User: This nanobody is designed against a glycine/D-amino acid oxidase-like deaminating enzyme from Rhizobium, possibly just one domain of it. How does the starting design sit?

Target: MALHLWTKPVTVEARATGGRIRIPSPDRALEYMMNEWPTLEEGQAYKEAKQAMLDAAEGNIDPESARQAFIAALEEGEVYVFDK

Starting nanobody: QVQLQESGGGLVQPGGSLRLSCAASGSISSMSYMGWYRQDPGKGRELVALIFRNGNIEYAGSVKGRFTISRDNAKNTVYLEMSSLKPEDTAVYYCNAVRFDDDGDAENFWGQGTQVTVSS

Structure prediction before any mutation:
């Protein structure tokens, strides 16, 4: 995990509370996608983002590219993203 | 402080099976995810399998269909059932557990590793 923090975290809306969830890294993003994802449906952007988070954990993708893939999945899943 | 101890490694012939166990010193139900990594000498650790708190599972492509990860929260143990083993599965296998704090920062726990050797 450790060395792959995003310079700018991704902040999303917590549907149940209306609060905010800070996602500062691909590792936390993967955990969010696998544990907290609001739908059971896995579209193409979701699948690409999951692979990107796994690749980022092994240092096999540019961190900003992984961040953008995650945002695309959030948008596909209609999860609100603050301050992109 | 959670400590992880792997067991079940050993020498096995190609096509054989092994079951790895990872016993935790405390409750695993609060972990965000747990999983298995493996490492050849001189290489970095490679993801093998992850099991998430809600039961979702992810496998590396090279082991999908041959390995099964599972957990028993009552025994604080995660398992890796390995079948159809190949020489390229030879590695030290490490158990990992991860918990995130409120800021999204990770707390990582690692076991000491167990050797799996697949040789004719």
């Amino acid at each position: 995990m450790a060395l792959h923090l995003w310079t700018k975290p991704v902040t999303v809306e917590a549907r149940a509370t209306g609060g905010r969830i800070r996602i500062p890294s691909p590792d936390r993003a993967l955990e969010y996608m696998m544990n907290e994802w609001p739908t059971l449906e896995e579209g193409q952007a979701y699948k690409e983002a999951k692979q990107a988070m796994l690749d980022a954990a092994e240092g096999n993708i540019d961190p900003e590219s992984a961040r953008q893939a995650f945002i695309a999945a959030l948008e596909e899943g209609e999860v609100y993203v603050f301050d992109k | 402080q959670v400590q992880l101890q792997e067991s079940g490694g050993g020498l096995v012939q190609p096509g054989g099976s092994l079951r790895l166990s990872c016993a935790a010193s405390g409750s695993i139900s609060s972990m965000s995810y747990m999983g298995w990594y493996r490492q050849d000498p001189g290489k970095g650790r490679e993801l093998v399998a992850l099991i998430f708190r809600n039961g979702n599972i992810e496998y590396a492509g090279s082991v999908k269909g041959r390995f099964t990860i599972s957990r028993d929260n009552a025994k604080n143990t995660v398992y890796l059932e390995m079948s159809s083993l190949k020489p390229e599965d030879t590695a030290v296998y490490y158990c990992n557990a991860v918990r995130f704090d409120d800021d999204g920062d990770a707390e990582n726990f690692w076991g000491q590793g167990t050797q799996v050797t697949v040789s004719s």

Reply: All structures and binding outcomes here are computed predictions, not measurements. Numbering is sequential along each chain, without an antibody scheme.

The binder lies across a helical stretch of the target, from Asp27 to Asn35. In CDR1, Ser32 touches target Glu31 and Asn35, and Tyr33 hydrogen-bonds to target Asp27. In CDR2, Phe52 rests against target Leu30, Glu31, Met34 and Asn35, while Asn54 and Asn56 bond to the backbone of that methionine. Binder Glu58 pairs with target Lys50, and the backbone of framework Leu47 bonds to the target's own Glu58. In CDR3, Phe100 covers target Asp27, Arg28 and Glu31, and Asp103 makes a backbone hydrogen bond with target Arg22.

User: What does S32G do?

Reply: Predicted affinity is much higher, making this the running best. Glycine gives up serine's contact with target Glu31 but keeps the backbone hydrogen bond to target Asn35. The contacts alone don't explain the gain; removing the side chain may let CDR1 settle more comfortably against the helix.

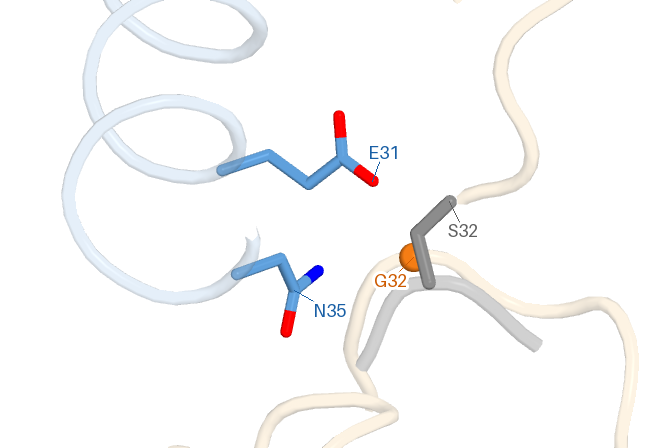
S32G beside target Glu31 and Asn35, with old side chains gray, new ones orange and target residues blue. These views use one predicted model apiece and draw its polar contacts as dashes; the description keeps to bonds found in a majority of the models.

User: And G32S+N54G on top of that?

Reply: It ranks worse, so neither mutation is kept. Serine touches target Glu31 again, while Gly54 loses asparagine's bond to the target Met34 backbone and its packing against target Asn35. Binder Arg53 and Leu47 also lose contacts. Either mutation could be responsible.

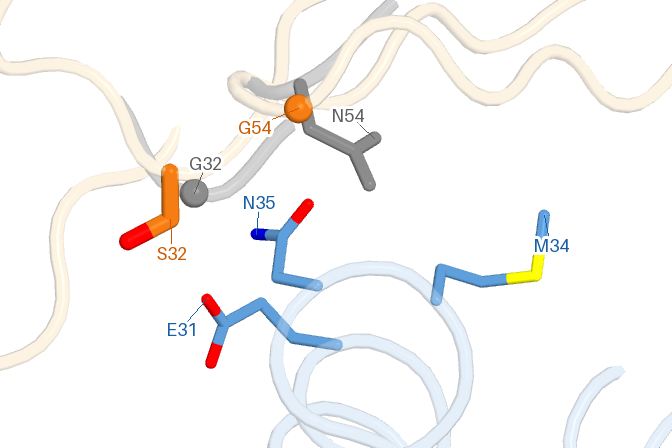
G32S+N54G with target Glu31, Met34 and Asn35.

User: How about N54G+N56F?

Reply: The modelled interaction gets weaker than in the running best. Both asparagines donate hydrogen bonds to the target Met34 backbone, which neither new side chain can do. Phe56 still leans on the methionine, but that apparently does not offset the pair's losses.

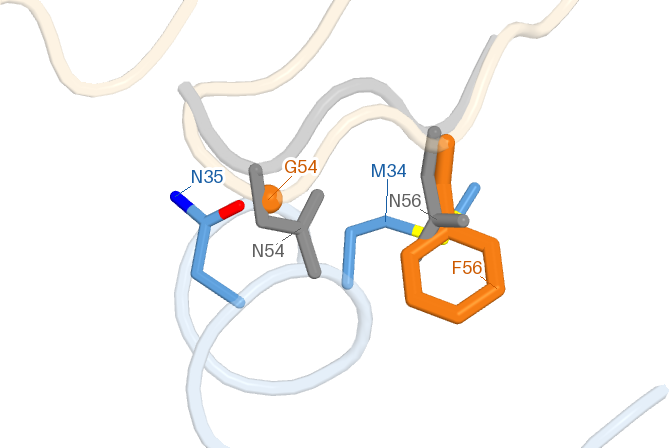
N54G+N56F with target Met34 and Asn35.

User: What happens with Y33R+F52G?

Reply: It ranks far worse, and no reliable pose emerges. In the running best, Tyr33 only grazes target Asp27 and Glu31, while Phe52 covers target Leu30, Glu31 and Met34. Stripping that ring from a partly hydrophobic patch is a plausible cause, though the arginine may contribute.

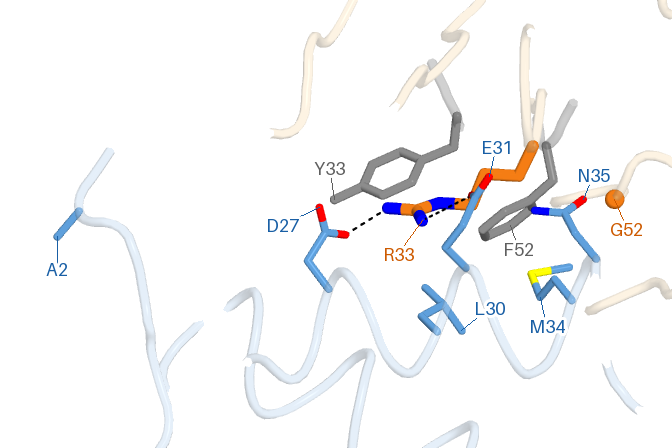
Y33R+F52G with target Asp27, Leu30, Glu31, Met34 and Asn35.

User: What about N56G+V98K?

Reply: This pair is expected to enhance affinity, and it joins S32G in the running best. Gly56 loses the hydrogen bond to target Met34 and now only brushes it. Lys98 reaches target Asp27, whereas valine had no stable contact. A positive side chain should suit that acidic spot, but no salt bridge appears, and the credit can't be divided.

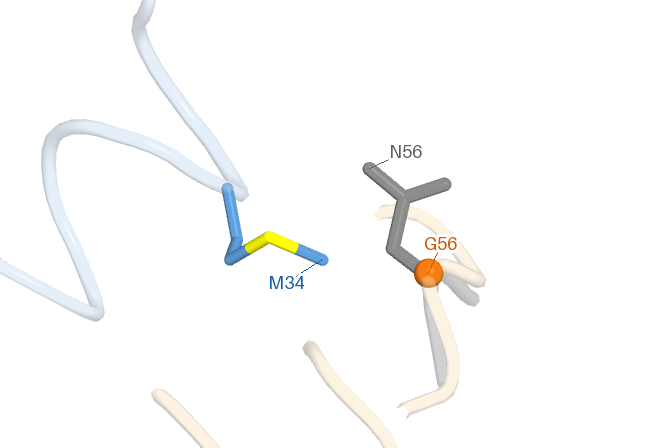
N56G beside target Met34.

User: How does E58L+G104Y fare?

Reply: Predicted affinity is much lower. Leu58 touches target Met34, Lys50 and Leu54, but cannot keep glutamate's salt bridge to the lysine. Where glycine made only glancing contact, Tyr104 lies against target Leu5, Arg22 and Pro24 and hydrogen-bonds to the arginine. Binder Asp103 and Asp105, however, lose their links to that arginine. The added packing seems a poor trade for these polar contacts.

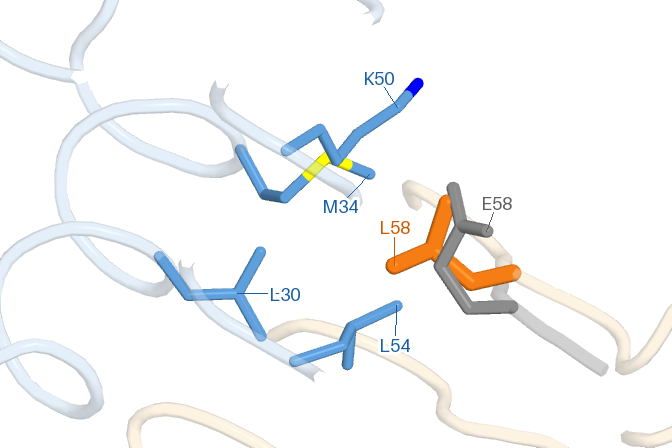
E58L with target Leu30, Met34, Lys50 and Leu54.

User: And D105E?

Reply: The ranking is essentially unchanged, so Asp105 stays. Both acids form a salt bridge with target Arg22, suggesting that the charge matters more than the exact reach.

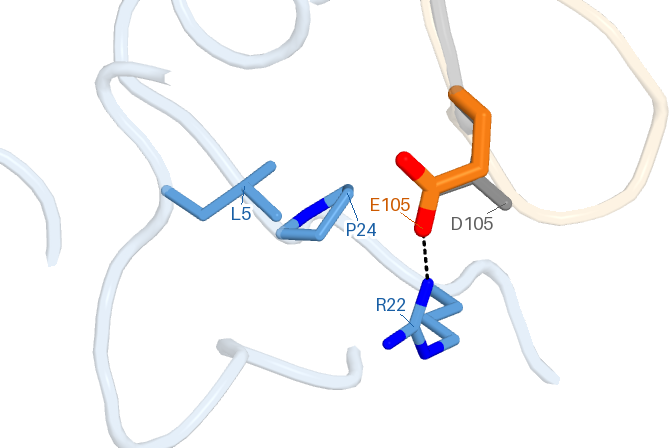
D105E with target Leu5, Arg22 and Pro24.

User: What does G104K do?

Reply: It is expected to reduce affinity. Glycine skims target Arg22, Pro24 and Arg28, whereas lysine finds no lasting partner, and binder Asp103 and Asp105 again let go of target Arg22. Charge repulsion is possible, but the same links vanish in the design with neutral Tyr104, which points toward a change in loop shape.

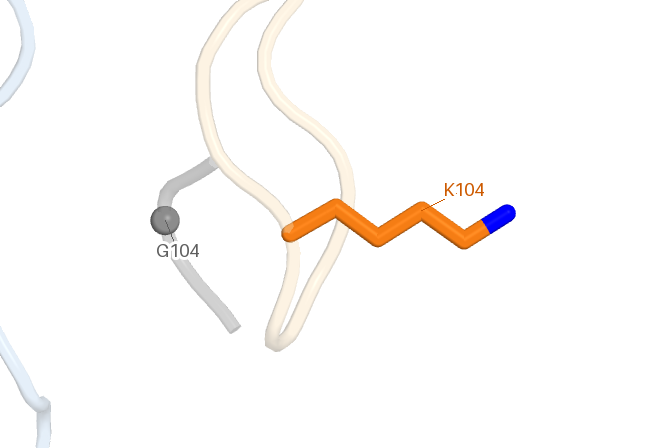
G104K, with the old binder laid onto the new pose and no target residue close enough to draw.

User: How about K98Y+D105Y?

Reply: This design ranks worse than the running best. Tyr98 touches target Asp27 as lysine did. Tyr105 adds packing on target Leu5, Arg22 and Pro24, but turns the salt bridge with the arginine into a hydrogen bond. Each mutation removes a charge complementary to the target, and either may account for the drop.

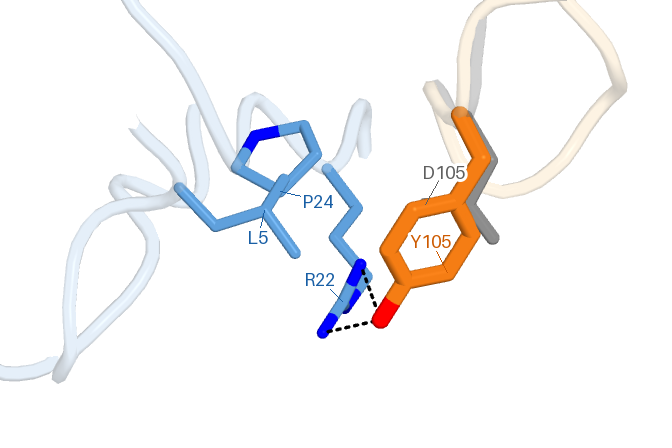
D105Y with target Leu5, Arg22 and Pro24.

User: And I57S+K98M?

Reply: The modelled interaction gets weaker. Ser57 loses isoleucine's faint contact with target Met34, while Met98 keeps touching target Asp27 and adds target Leu3. Losing the positive charge could be the cost, as could losing isoleucine's support for CDR2.

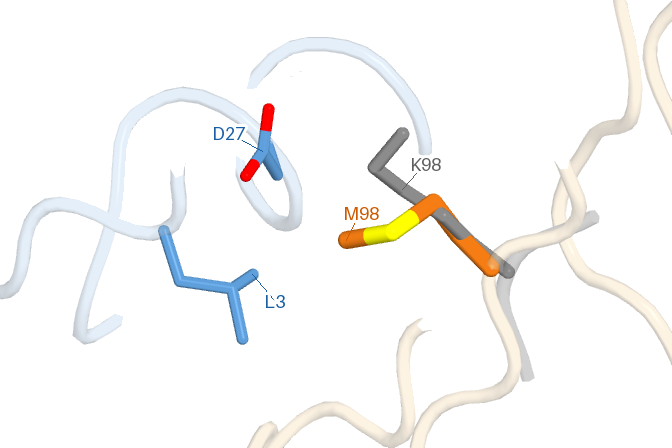
K98M with target Leu3 and Asp27.

User: What about Y33N?

Reply: Predicted affinity is lower. In the running best, Tyr33 hydrogen-bonds to target Asp27 and rests on target Glu31. Asparagine is polar too, but seems too short: it loses the bond and scarcely reaches the glutamate. The backbone bond from binder Leu47 to target Glu58 also disappears.

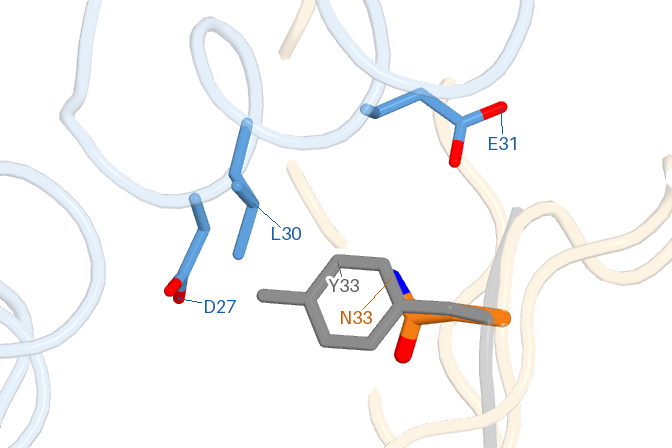
Y33N with target Asp27, Leu30 and Glu31.

User: What does R53L do?

Reply: It ranks about the same, and Arg53 is retained. Leucine loses the salt bridge with target Glu31 and the packing against target Asn35, keeping only the backbone bond to that asparagine. Those side-chain contacts evidently add little overall.

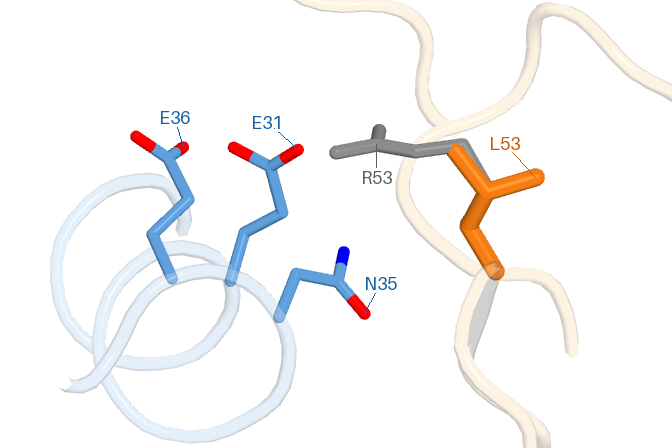
R53L with target Glu31, Asn35 and Glu36.

User: And R53H+F100S?

Reply: It ranks far worse, with no dependable pose from which to read new contacts. Serine is too small to replace Phe100's broad cover of target Asp27, Arg28 and Glu31. Since position 53 tolerates leucine, the lost ring is the likelier cause, though histidine is not tested alone.

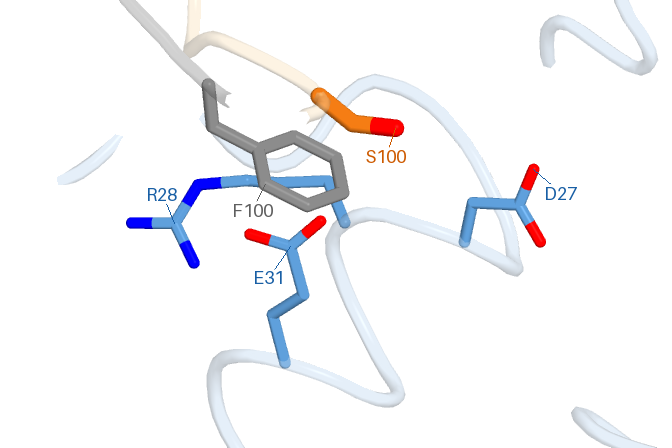
F100S with target Asp27, Arg28 and Glu31.

User: How does F52Y+R53Y fare?

Reply: The modelled interaction gets much weaker. Tyr52 keeps phenylalanine's contacts with target Leu30, Glu31 and Met34. Tyr53 loses the salt bridge to target Glu31 and also the backbone bond to target Asn35, which Leu53 preserved. The bulky ring at 53 or the added hydroxyl at 52 may disturb the fit.

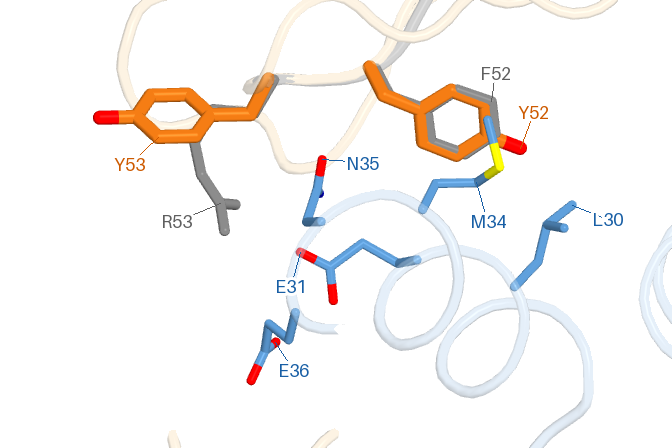
F52Y+R53Y with target Leu30, Glu31, Met34, Asn35 and Glu36.

User: What about N54A+N108Q?

Reply: Predicted affinity is higher, and both mutations enter the running best. By this stage Asn54 makes only a backbone bond to target Asn35; alanine keeps it and adds packing there. Gln108, one carbon longer than the unengaged asparagine, bonds to the target Met1 backbone and touches target Leu3. Binder Tyr37 also gains contact with target Met1, and Lys98 with target Leu3. This wider footprint may explain the gain, though neither mutation is isolated.

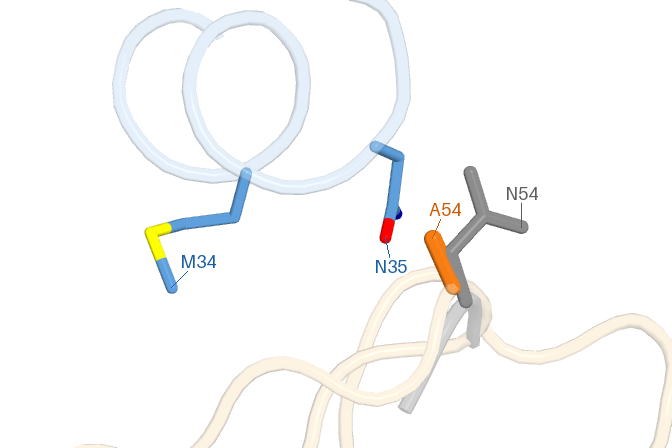
N54A with target Met34 and Asn35.

User: And E58N in the binder?

Reply: Predicted affinity is about level, so binder Glu58 stays. Asparagine loses the salt bridge to target Lys50 and only grazes it and target Leu54. Binder Leu47 loses its bond to target Glu58 too. This edge seems to contribute little, which shifts suspicion in E58L+G104Y toward the tyrosine.

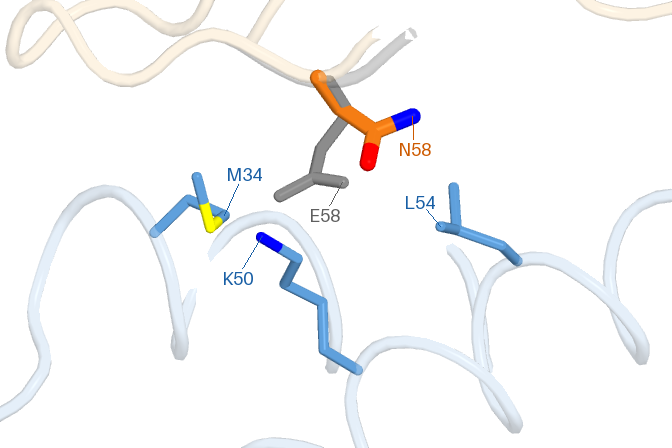
Binder E58N with target Met34, Lys50 and Leu54.

User: What does F52K+F100L do?

Reply: It ranks far worse and yields no trustworthy pose. Both rings on the target helix are replaced: lysine brings a charge toward target Leu30 and Met34, and leucine offers less flat surface to target Asp27, Arg28 and Glu31. Either change could unseat the binder.

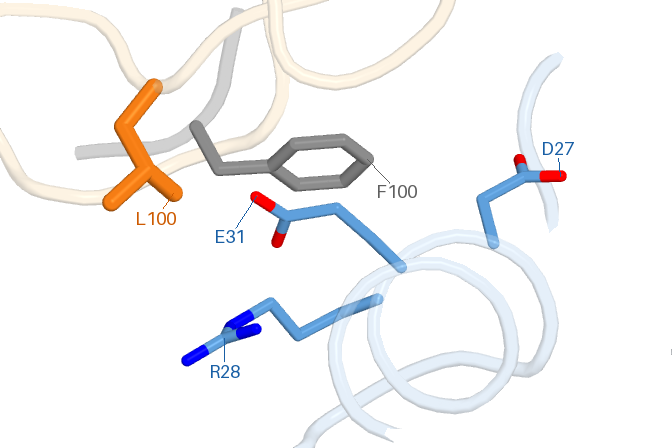
F100L, laid onto the earlier design's pose, with target Asp27, Arg28 and Glu31.

User: And G104P?

Reply: It ranks far worse, and the complex cannot be placed with confidence. Glycine has only light contact with target Arg22, Pro24 and Arg28, so its value probably lies in backbone freedom. Proline restricts that freedom, and the designs with tyrosine or lysine here also lose ground.

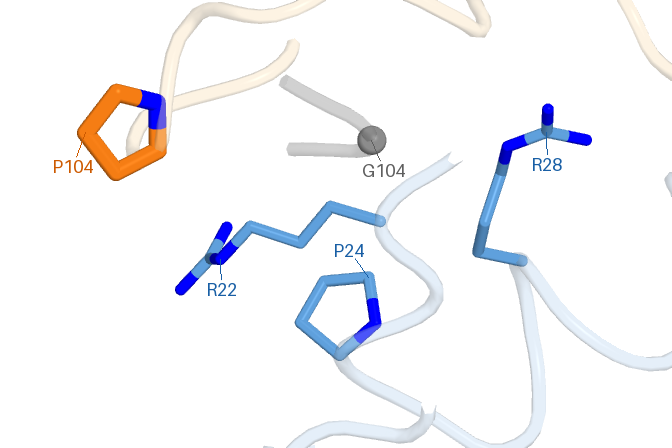
G104P, laid onto the earlier design's pose, with target Arg22, Pro24 and Arg28.

User: Which design is best overall?

Reply: The one carrying S32G+N54A+N56G+V98K+N108Q. It ranks far better than the start, and its interface is predicted with confidence.

Final nanobody: QVQLQESGGGLVQPGGSLRLSCAASGSISSMGYMGWYRQDPGKGRELVALIFRAGGIEYAGSVKGRFTISRDNAKNTVYLEMSSLKPEDTAVYYCNAKRFDDDGDAEQFWGQGTQVTVSS

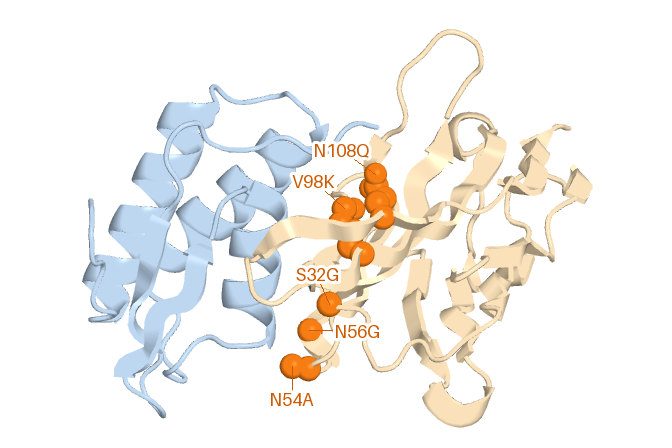
The whole final complex, with the target pale blue, the binder pale orange and side chains that differ from the start as orange spheres.

User: What does this target want from a binder?

Reply: The predictions favor aromatic cover of the target helix from Asp27 to Asn35. Binder Phe52 and Phe100 appear to carry that contact, although they are only ever replaced alongside other mutations, and Tyr33 supplies the reach to bond with target Asp27. Small residues suit the rim: glycine at binder position 32 most clearly, with Ala54 and Gly56 supported as members of pairs.

In CDR3, the predictions favor a flexible Gly104 and an acid of either length at 105, facing target Arg22. Lys98 near target Asp27 and Gln108 at the target's N-terminus also belong to favored pairs. The salt bridges from binder Arg53 and Glu58 look dispensable.

The changes to avoid are replacing the phenylalanines, shortening Tyr33, putting bulk or rigidity at 104, and trading CDR3's complementary charges for extra packing.